Mutating an antibody Fv against a bacterial coiled-coil protein

The target was a bacterial coiled coil domain-containing protein, possibly just one domain of it. All structures here were modelled, and each verdict came from a computed interface score, not a measured affinity.

Target sequence: MNREQYIDNMAAKLKEWNAEVEKLEAKAQRAGTDAKKEISKEIQELRTKKNVAQDKLDDVKEAGEDAWKELQTEAEDAFEDIKSALDNAVNRFEDI

Starting design: VH: EVQLLESGGGLVQPGGSLRLSCAASGFTIGINYMAWVRQAPGKGLEWVSLLRRFRNTAYYADSVKGRFTISRDNSKNTLFLQMNRLRVEDTAVYFCVRAQRDAWGSYDLWGRGTLVTVSS VL: DIQMTQSPSTLSASVGDRVTMTCRASQTVANYLAWYQQKPGKAPKLLIYQASTLQSGIPSRFSGSGSGTEFTLTISSLQPDDVATYYCQQYAEHGTFGLGTKVEIK

In silico complex, binder last:
Amino acid sequence: MNREQYIDNMAAKLKEWNAEVEKLEAKAQRAGTDAKKEISKEIQELRTKKNVAQDKLDDVKEAGEDAWKELQTEAEDAFEDIKSALDNAVNRFEDI
Amino acid sequence: EVQLLESGGGLVQPGGSLRLSCAASGFTIGINYMAWVRQAPGKGLEWVSLLRRFRNTAYYADSVKGRFTISRDNSKNTLFLQMNRLRVEDTAVYFCVRAQRDAWGSYDLWGRGTLVTVSS
Amino acid sequence: DIQMTQSPSTLSASVGDRVTMTCRASQTVANYLAWYQQKPGKAPKLLIYQASTLQSGIPSRFSGSGSGTEFTLTISSLQPDDVATYYCQQYAEHGTFGLGTKVEIK
Repeated sequence: MNREQYIDNMAAKLKEWNAEVEKLEAKAQRAGTDAKKEISKEIQELRTKKNVAQDKLDDVKEAGEDAWKELQTEAEDAFEDIKSALDNAVNRFEDI
Repeated sequence: EVQLLESGGGLVQPGGSLRLSCAASGFTIGINYMAWVRQAPGKGLEWVSLLRRFRNTAYYADSVKGRFTISRDNSKNTLFLQMNRLRVEDTAVYFCVRAQRDAWGSYDLWGRGTLVTVSS
Repeated sequence: DIQMTQSPSTLSASVGDRVTMTCRASQTVANYLAWYQQKPGKAPKLLIYQASTLQSGIPSRFSGSGSGTEFTLTISSLQPDDVATYYCQQYAEHGTFGLGTKVEIK
């Protein structure tokens, strides 16, 4: 996988995951007081993880052709972290 | 040996200016997140400024925004903090720090600090 | 800004005691939480990052736990060398520090 393909793949995943977070936001707006509070806590955590993942994408873009591969472990760790958190949140709040 | 060494601290009157330097050895500052953290005498730690790796995007604590400027010279492997319009509350030991992996921390490398005293 | 609250402000214990201190964030910081040790006249030293990962070269009697908004630093058996002030730091955004917990030997 070359640098451009790697960047495009990261960007596509972040776009997809942002859309899933927006669905959870909509659920929070429709939920009762206790459920809204719980979903909103998870949404904030997901936004934190998304911001970290976005920073890794920005670093890969800025590192250039000679250095971007050195950032792959950091980037993959951040992307797996948000993916796992998102999958758990979607599953936990599936019936709301 | 990997280390950070601050210099440029001293006594200055309110409204004055100082420029802090932080010489890095054993690693390249331009490919690392670099920051300044300060500690007022007998007080806790306060983040002051961050310079992003690879580019010159900078962030500042609200208490110093508009007065302080963080920068680096990659050819000298040196980080700087230009401090203008100094106030008594800017009195602190200023630490140069390197962030380990992430923009805002954790800080795995600290300099010894340099004391800035702002007093009439 | 995310505010960090450390407790207790001062902790007094005997050599060999298990010591715990807490750090609470005003909103979730996920696991972006670090602990530092600072002795008088010295720069802080990183102990724990990512809430629970021990920094290289730090004794195994130090451990961290927690996630989200509530975090704990534990010293399993307090040693004289552990007399210091301990700071937590969230680094999800802006790198905010707690006010510290000072650890003393009785």

Numbering runs sequentially along each chain. Binder residues are marked heavy or light, and unmarked residues belong to the target.

The starting Fv sat on a largely helical, acidic surface. Heavy Y33 in CDR-H1 hydrogen-bonded to D59. In CDR-H2, heavy R52 formed salt bridges with D55 and D59, heavy R53 with D59 and E74, and heavy R55 with E62, while heavy F54 lay against D59, E62, A63 and L71. In CDR-H3, heavy R101 paired with D77 and heavy D102 with K56. From CDR-L1, light T28, A30 and Y32 rested along the helix from Q44 to V52.

1. Heavy Y33R with heavy R101K was predicted to impair binding. Heavy R33 replaced the hydrogen bond to D59 with salt bridges to D55 and D59, but brought positive charge near K56. Heavy K101 kept the backbone hydrogen bond to K56 and the packing on E74, yet lost D77. The bridge from heavy D102 to K56 also disappeared, although heavy A103 and W104 gained contacts with K56 and D55, respectively. Either mutation could have been responsible, and the starting design remained the running best.

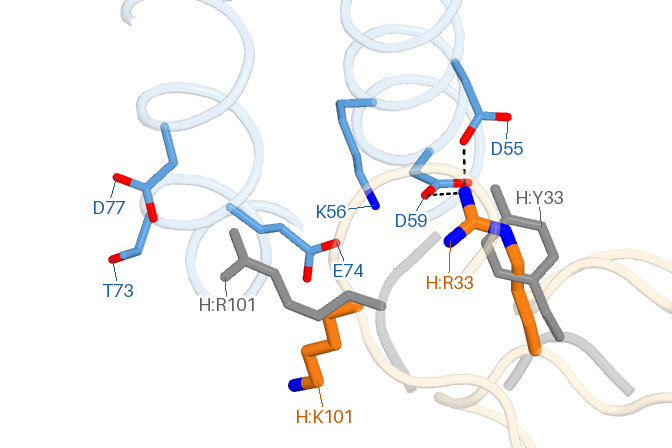
Heavy Y33R and R101K near D55, K56, D59, E74 and D77, with old side chains gray, new ones orange and target residues blue. In every panel, a dashed line is a polar contact in that particular model; some don't hold up in repeat predictions, and the text doesn't count them.

2. Heavy D102S was far inferior by the score. The aspartate had formed a salt bridge with K56, which a short, neutral serine cannot do. The model no longer placed the Fv reliably, so new contacts could not be read. A negative charge facing this lysine seemed to matter.

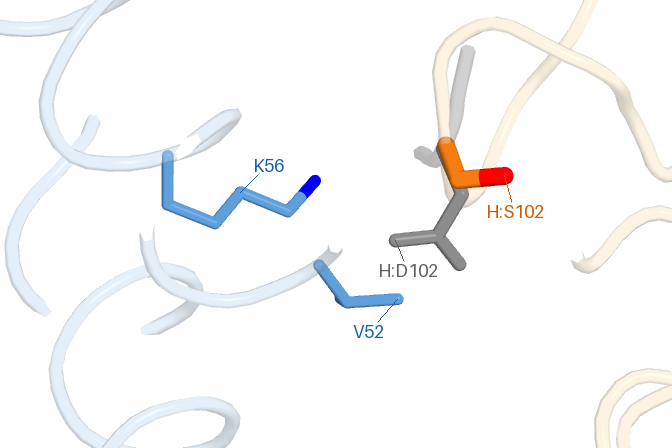
Heavy D102S with V52 and K56.

3. Heavy R55N was expected to give a stronger binder, and it became the running best. The arginine had lain against E62 and formed a salt bridge with it, whereas the asparagine only grazed that residue. The contacts did not explain the gain, but the result suggested that a modelled salt bridge need not be an asset.

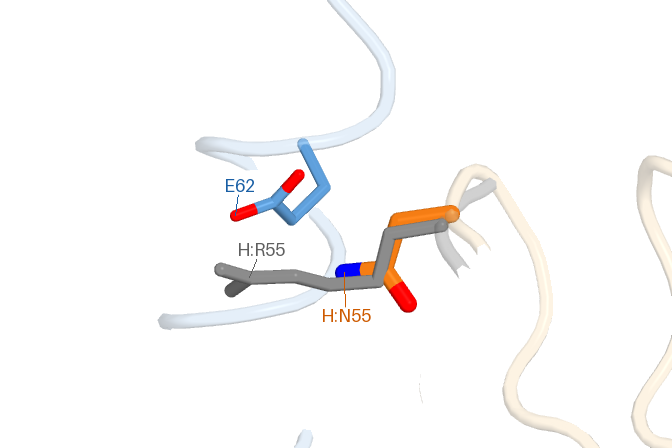
Heavy R55N beside E62.

4. Heavy F54L with heavy R101Y was predicted to impair binding severely. Leucine is hydrophobic but lacks the broad ring that had covered D59, E62, A63 and L71, and tyrosine has no positive charge to offer D77. No dependable pose emerged, and the two effects could not be separated.

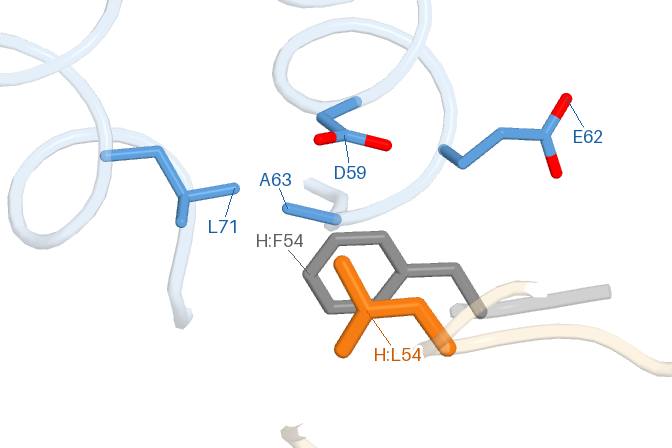
Heavy F54L with D59, E62, A63 and L71.

5. Combining heavy F54K with light T28R gave a design expected to bind much more weakly. Light T28 had fitted against Q44 and E45, hydrogen-bonding to the latter. Both new residues were positive, which might seem to suit an acidic target, but the placement of the Fv became uncertain. Lysine was plausibly a poor match for the nonpolar A63 and L71, though the light mutation may also have contributed.

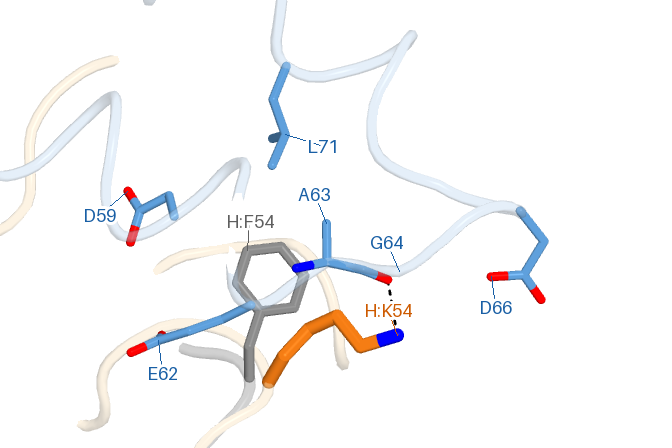
Heavy F54K with D59, E62, A63, D66 and L71.

6. The score put heavy D102W far below the running best. Tryptophan removed the charge that had paired with K56, and the model again found no convincing arrangement. Since a small and a bulky neutral residue had both fared badly, the missing carboxylate was a likelier common cause than size.

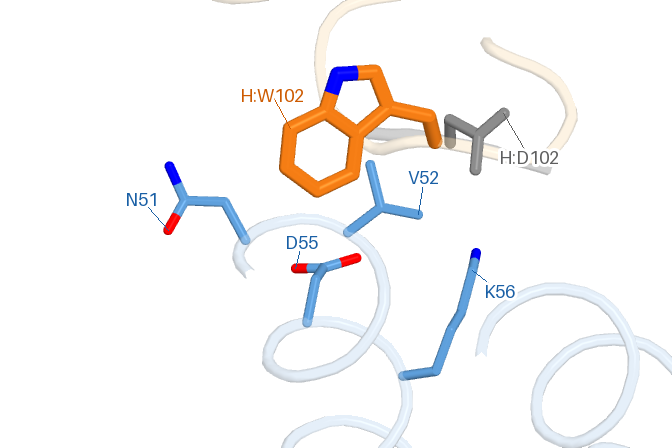
Heavy D102W with N51, V52, D55 and K56.

7. Heavy R101H with heavy S106T was inferior by the score. Histidine, shorter and mostly uncharged, kept the backbone hydrogen bond to K56 but reached neither E74 nor D77. Light A30 also lost touch with E45. Heavy position 106, in CDR-H3, had no lasting target contact with either residue, so the arginine was the likelier loss, although this round did not isolate it.

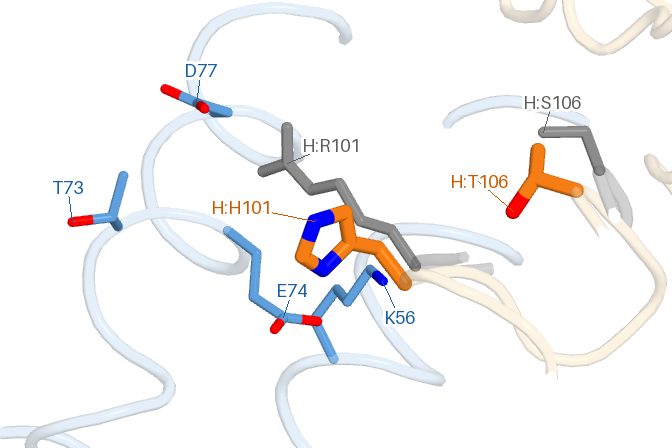
Heavy R101H and S106T, shown with K56, T73, E74 and D77.

8. Heavy N55R with heavy R101Y was expected to make a much weaker binder. The first mutation undid round 3 and restored the salt bridge to E62. Heavy Y101 retained the contacts with K56 and E74 but could not form a salt bridge with D77. Heavy F54 came away from D59, while light A30 picked up K49. Both mutations may have cost something, since asparagine had already outscored arginine at heavy position 55.

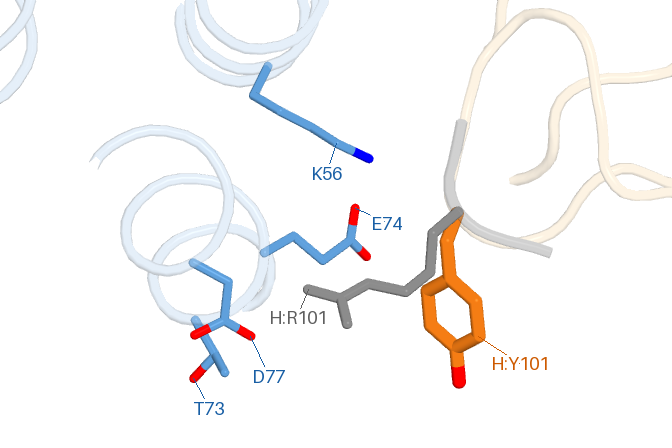
Heavy R101Y with K56, T73, E74 and D77.

9. For heavy Y33F with heavy F54I, the prediction was a large loss of binding. The first removed the hydroxyl that could hydrogen-bond to D59, and the second put a branched side chain in place of the flat ring beside A63 and L71. With no trustworthy pose to inspect, the damage could not be apportioned.

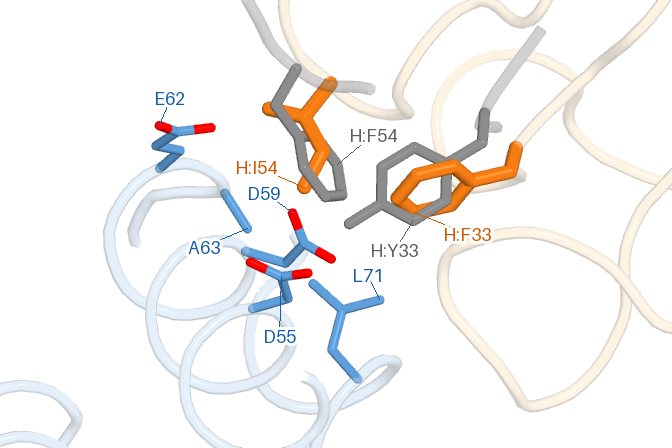
Heavy Y33F and F54I with D55, D59, E62, A63 and L71.

10. Heavy R53K with heavy D102R scored as greatly inferior. Heavy R53 had bridged D59 and E74 despite lying close to K56, and lysine has a less extensive charged group for spanning such partners. Heavy R102 put a positive charge where an acid had paired with K56. The pose was unresolved. Rounds 2 and 6 suggested that losing the aspartate could have sufficed, leaving the effect of heavy K53 unknown.

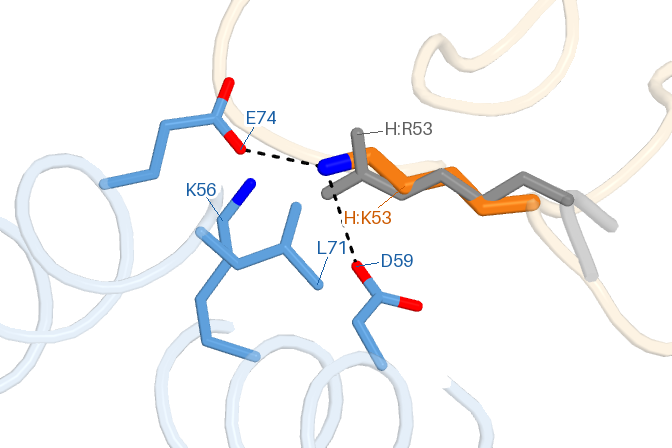
Heavy R53K with K56, D59, L71 and E74.

11. Weaker binding was predicted for heavy Y33F with heavy F54Y. Heavy F33 lost the hydrogen bond and only brushed D55 and D59. Heavy Y54 still covered E62, A63 and L71 but left D59, and heavy R53 stopped packing against D59 too. The setback was smaller than in round 9, which shared heavy Y33F, suggesting that an aromatic ring suited heavy position 54 better than isoleucine did.

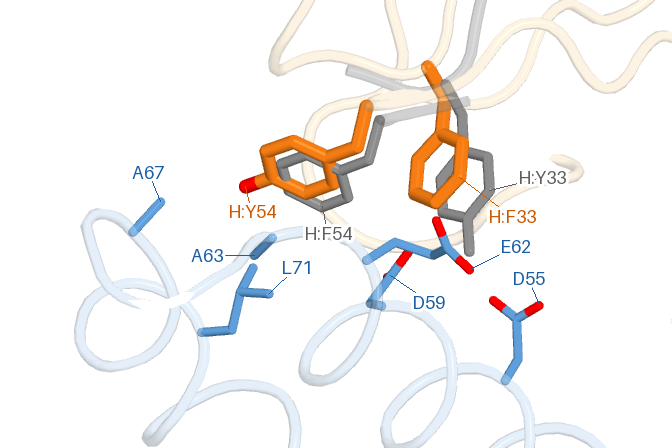
Heavy Y33F and F54Y with D55, D59, E62, A63, A67 and L71.

12. Heavy I31R with light H94G was superior by the score, and both were carried into the running best. The CDR-H1 isoleucine had made no regular contact with the target, whereas arginine reached E70 and formed a salt bridge. Light position 94, in CDR-L3, had no stable contact before or after, and light A30 lost its packing on E45. The new charge pair was a plausible source of the gain, but an indirect effect of the glycine could not be excluded.

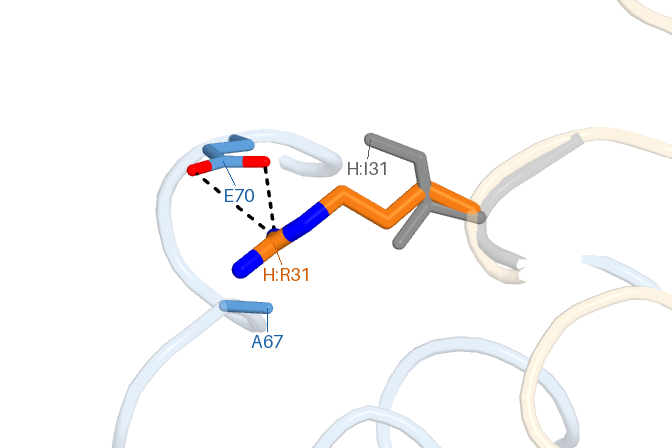
Heavy I31R with A67 and E70.

13. Heavy A103R with light Q27T was predicted to improve binding, and the pair joined the running best. In CDR-H3, an alanine that had scarcely reached D55 became an arginine salt-bridged to it. In CDR-L1, threonine turned a glancing contact with Q44 into a hydrogen bond, and light A30 regained E45. Each mutation added a complementary polar contact, so either or both may have helped.

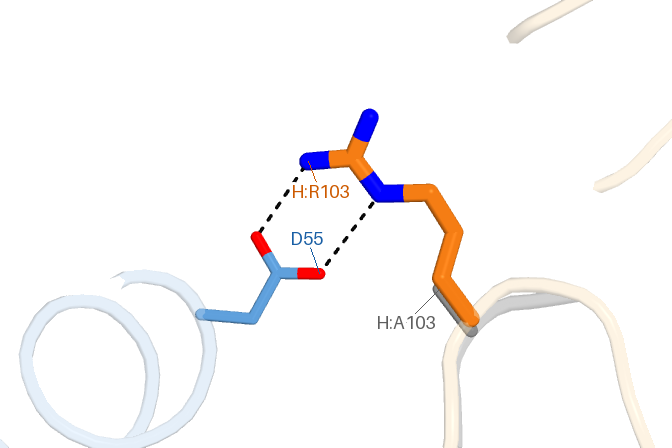
Heavy A103R beside D55.

14. Heavy R101D was expected to yield a weaker binder. The hydrogen bond to K56 survived, as a backbone interaction can, but the packing on E74 and the salt bridge to D77 were lost, as was the bridge from heavy D102 to K56. A short acid was presumably ill suited to this acidic patch. This single mutation supported what the earlier pairs had hinted: the length and charge of arginine mattered here.

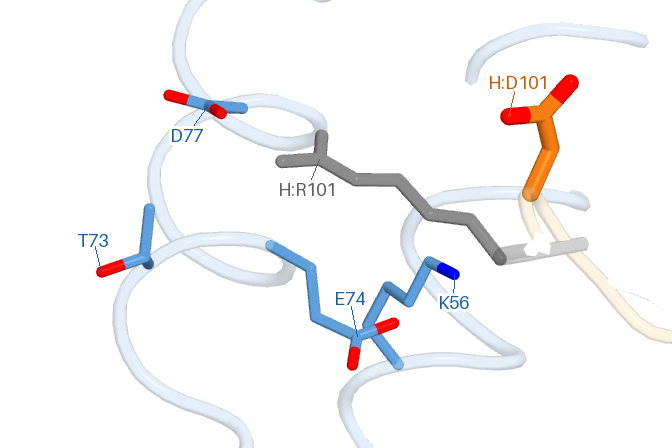
Heavy R101D with K56, T73, E74 and D77.

15. Heavy F54M with light A30S was markedly inferior by the score. Phenylalanine had by then spanned D59, E62, A63, A67 and L71, while methionine touched only E62 and A63. Light S30 exchanged packing on E45 for hydrogen bonds to E45 and K49. The lost nonpolar contact probably outweighed those bonds, although neither mutation was tested alone.

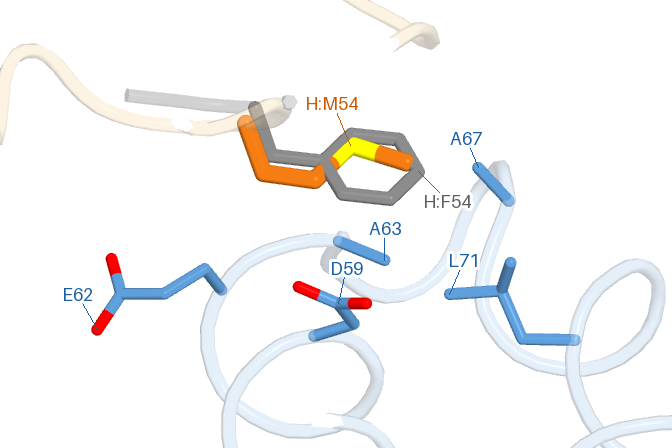
Heavy F54M with D59, E62, A63, A67 and L71.

The best design overall came from round 13 and carried heavy I31R, R55N and A103R with light Q27T and H94G. It was far superior to the start by the score, and its interface was modelled with confidence.

Final design: VH: EVQLLESGGGLVQPGGSLRLSCAASGFTIGRNYMAWVRQAPGKGLEWVSLLRRFNNTAYYADSVKGRFTISRDNSKNTLFLQMNRLRVEDTAVYFCVRAQRDRWGSYDLWGRGTLVTVSS VL: DIQMTQSPSTLSASVGDRVTMTCRASTTVANYLAWYQQKPGKAPKLLIYQASTLQSGIPSRFSGSGSGTEFTLTISSLQPDDVATYYCQQYAEGGTFGLGTKVEIK

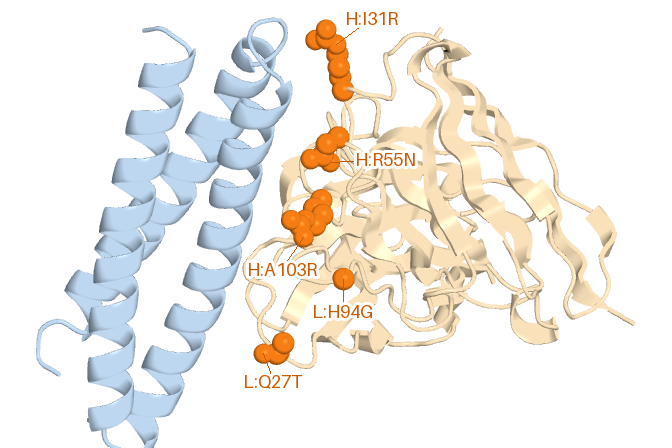
The final complex, with the target pale blue, the binder pale orange and side chains that differ from the start as orange spheres.

Overall, the predictions favored arginines facing the target's acids: heavy R31 at E70, heavy R52 and R103 at D55, heavy R52 and R53 at D59, heavy R53 at E74, and heavy R101 at D77. They also favored an acid, heavy D102, opposite K56, and the modest asparagine at heavy position 55 beside E62.

The preferred designs kept heavy F54 over the A63, A67 and L71 patch and the hydroxyl of heavy Y33 on D59, although both were only ever changed alongside other mutations. On the light chain, the favored arrangement had small polar residues, light T27 and T28, at Q44 and E45, with light A30 on E45 and light Y32 against T48 and V52.

The predictions argued against removing the charge of heavy D102, replacing heavy R101 or giving up the ring of heavy F54. Nor did they reward positive charge indiscriminately: it appeared most useful where it reached an acid without displacing an established contact.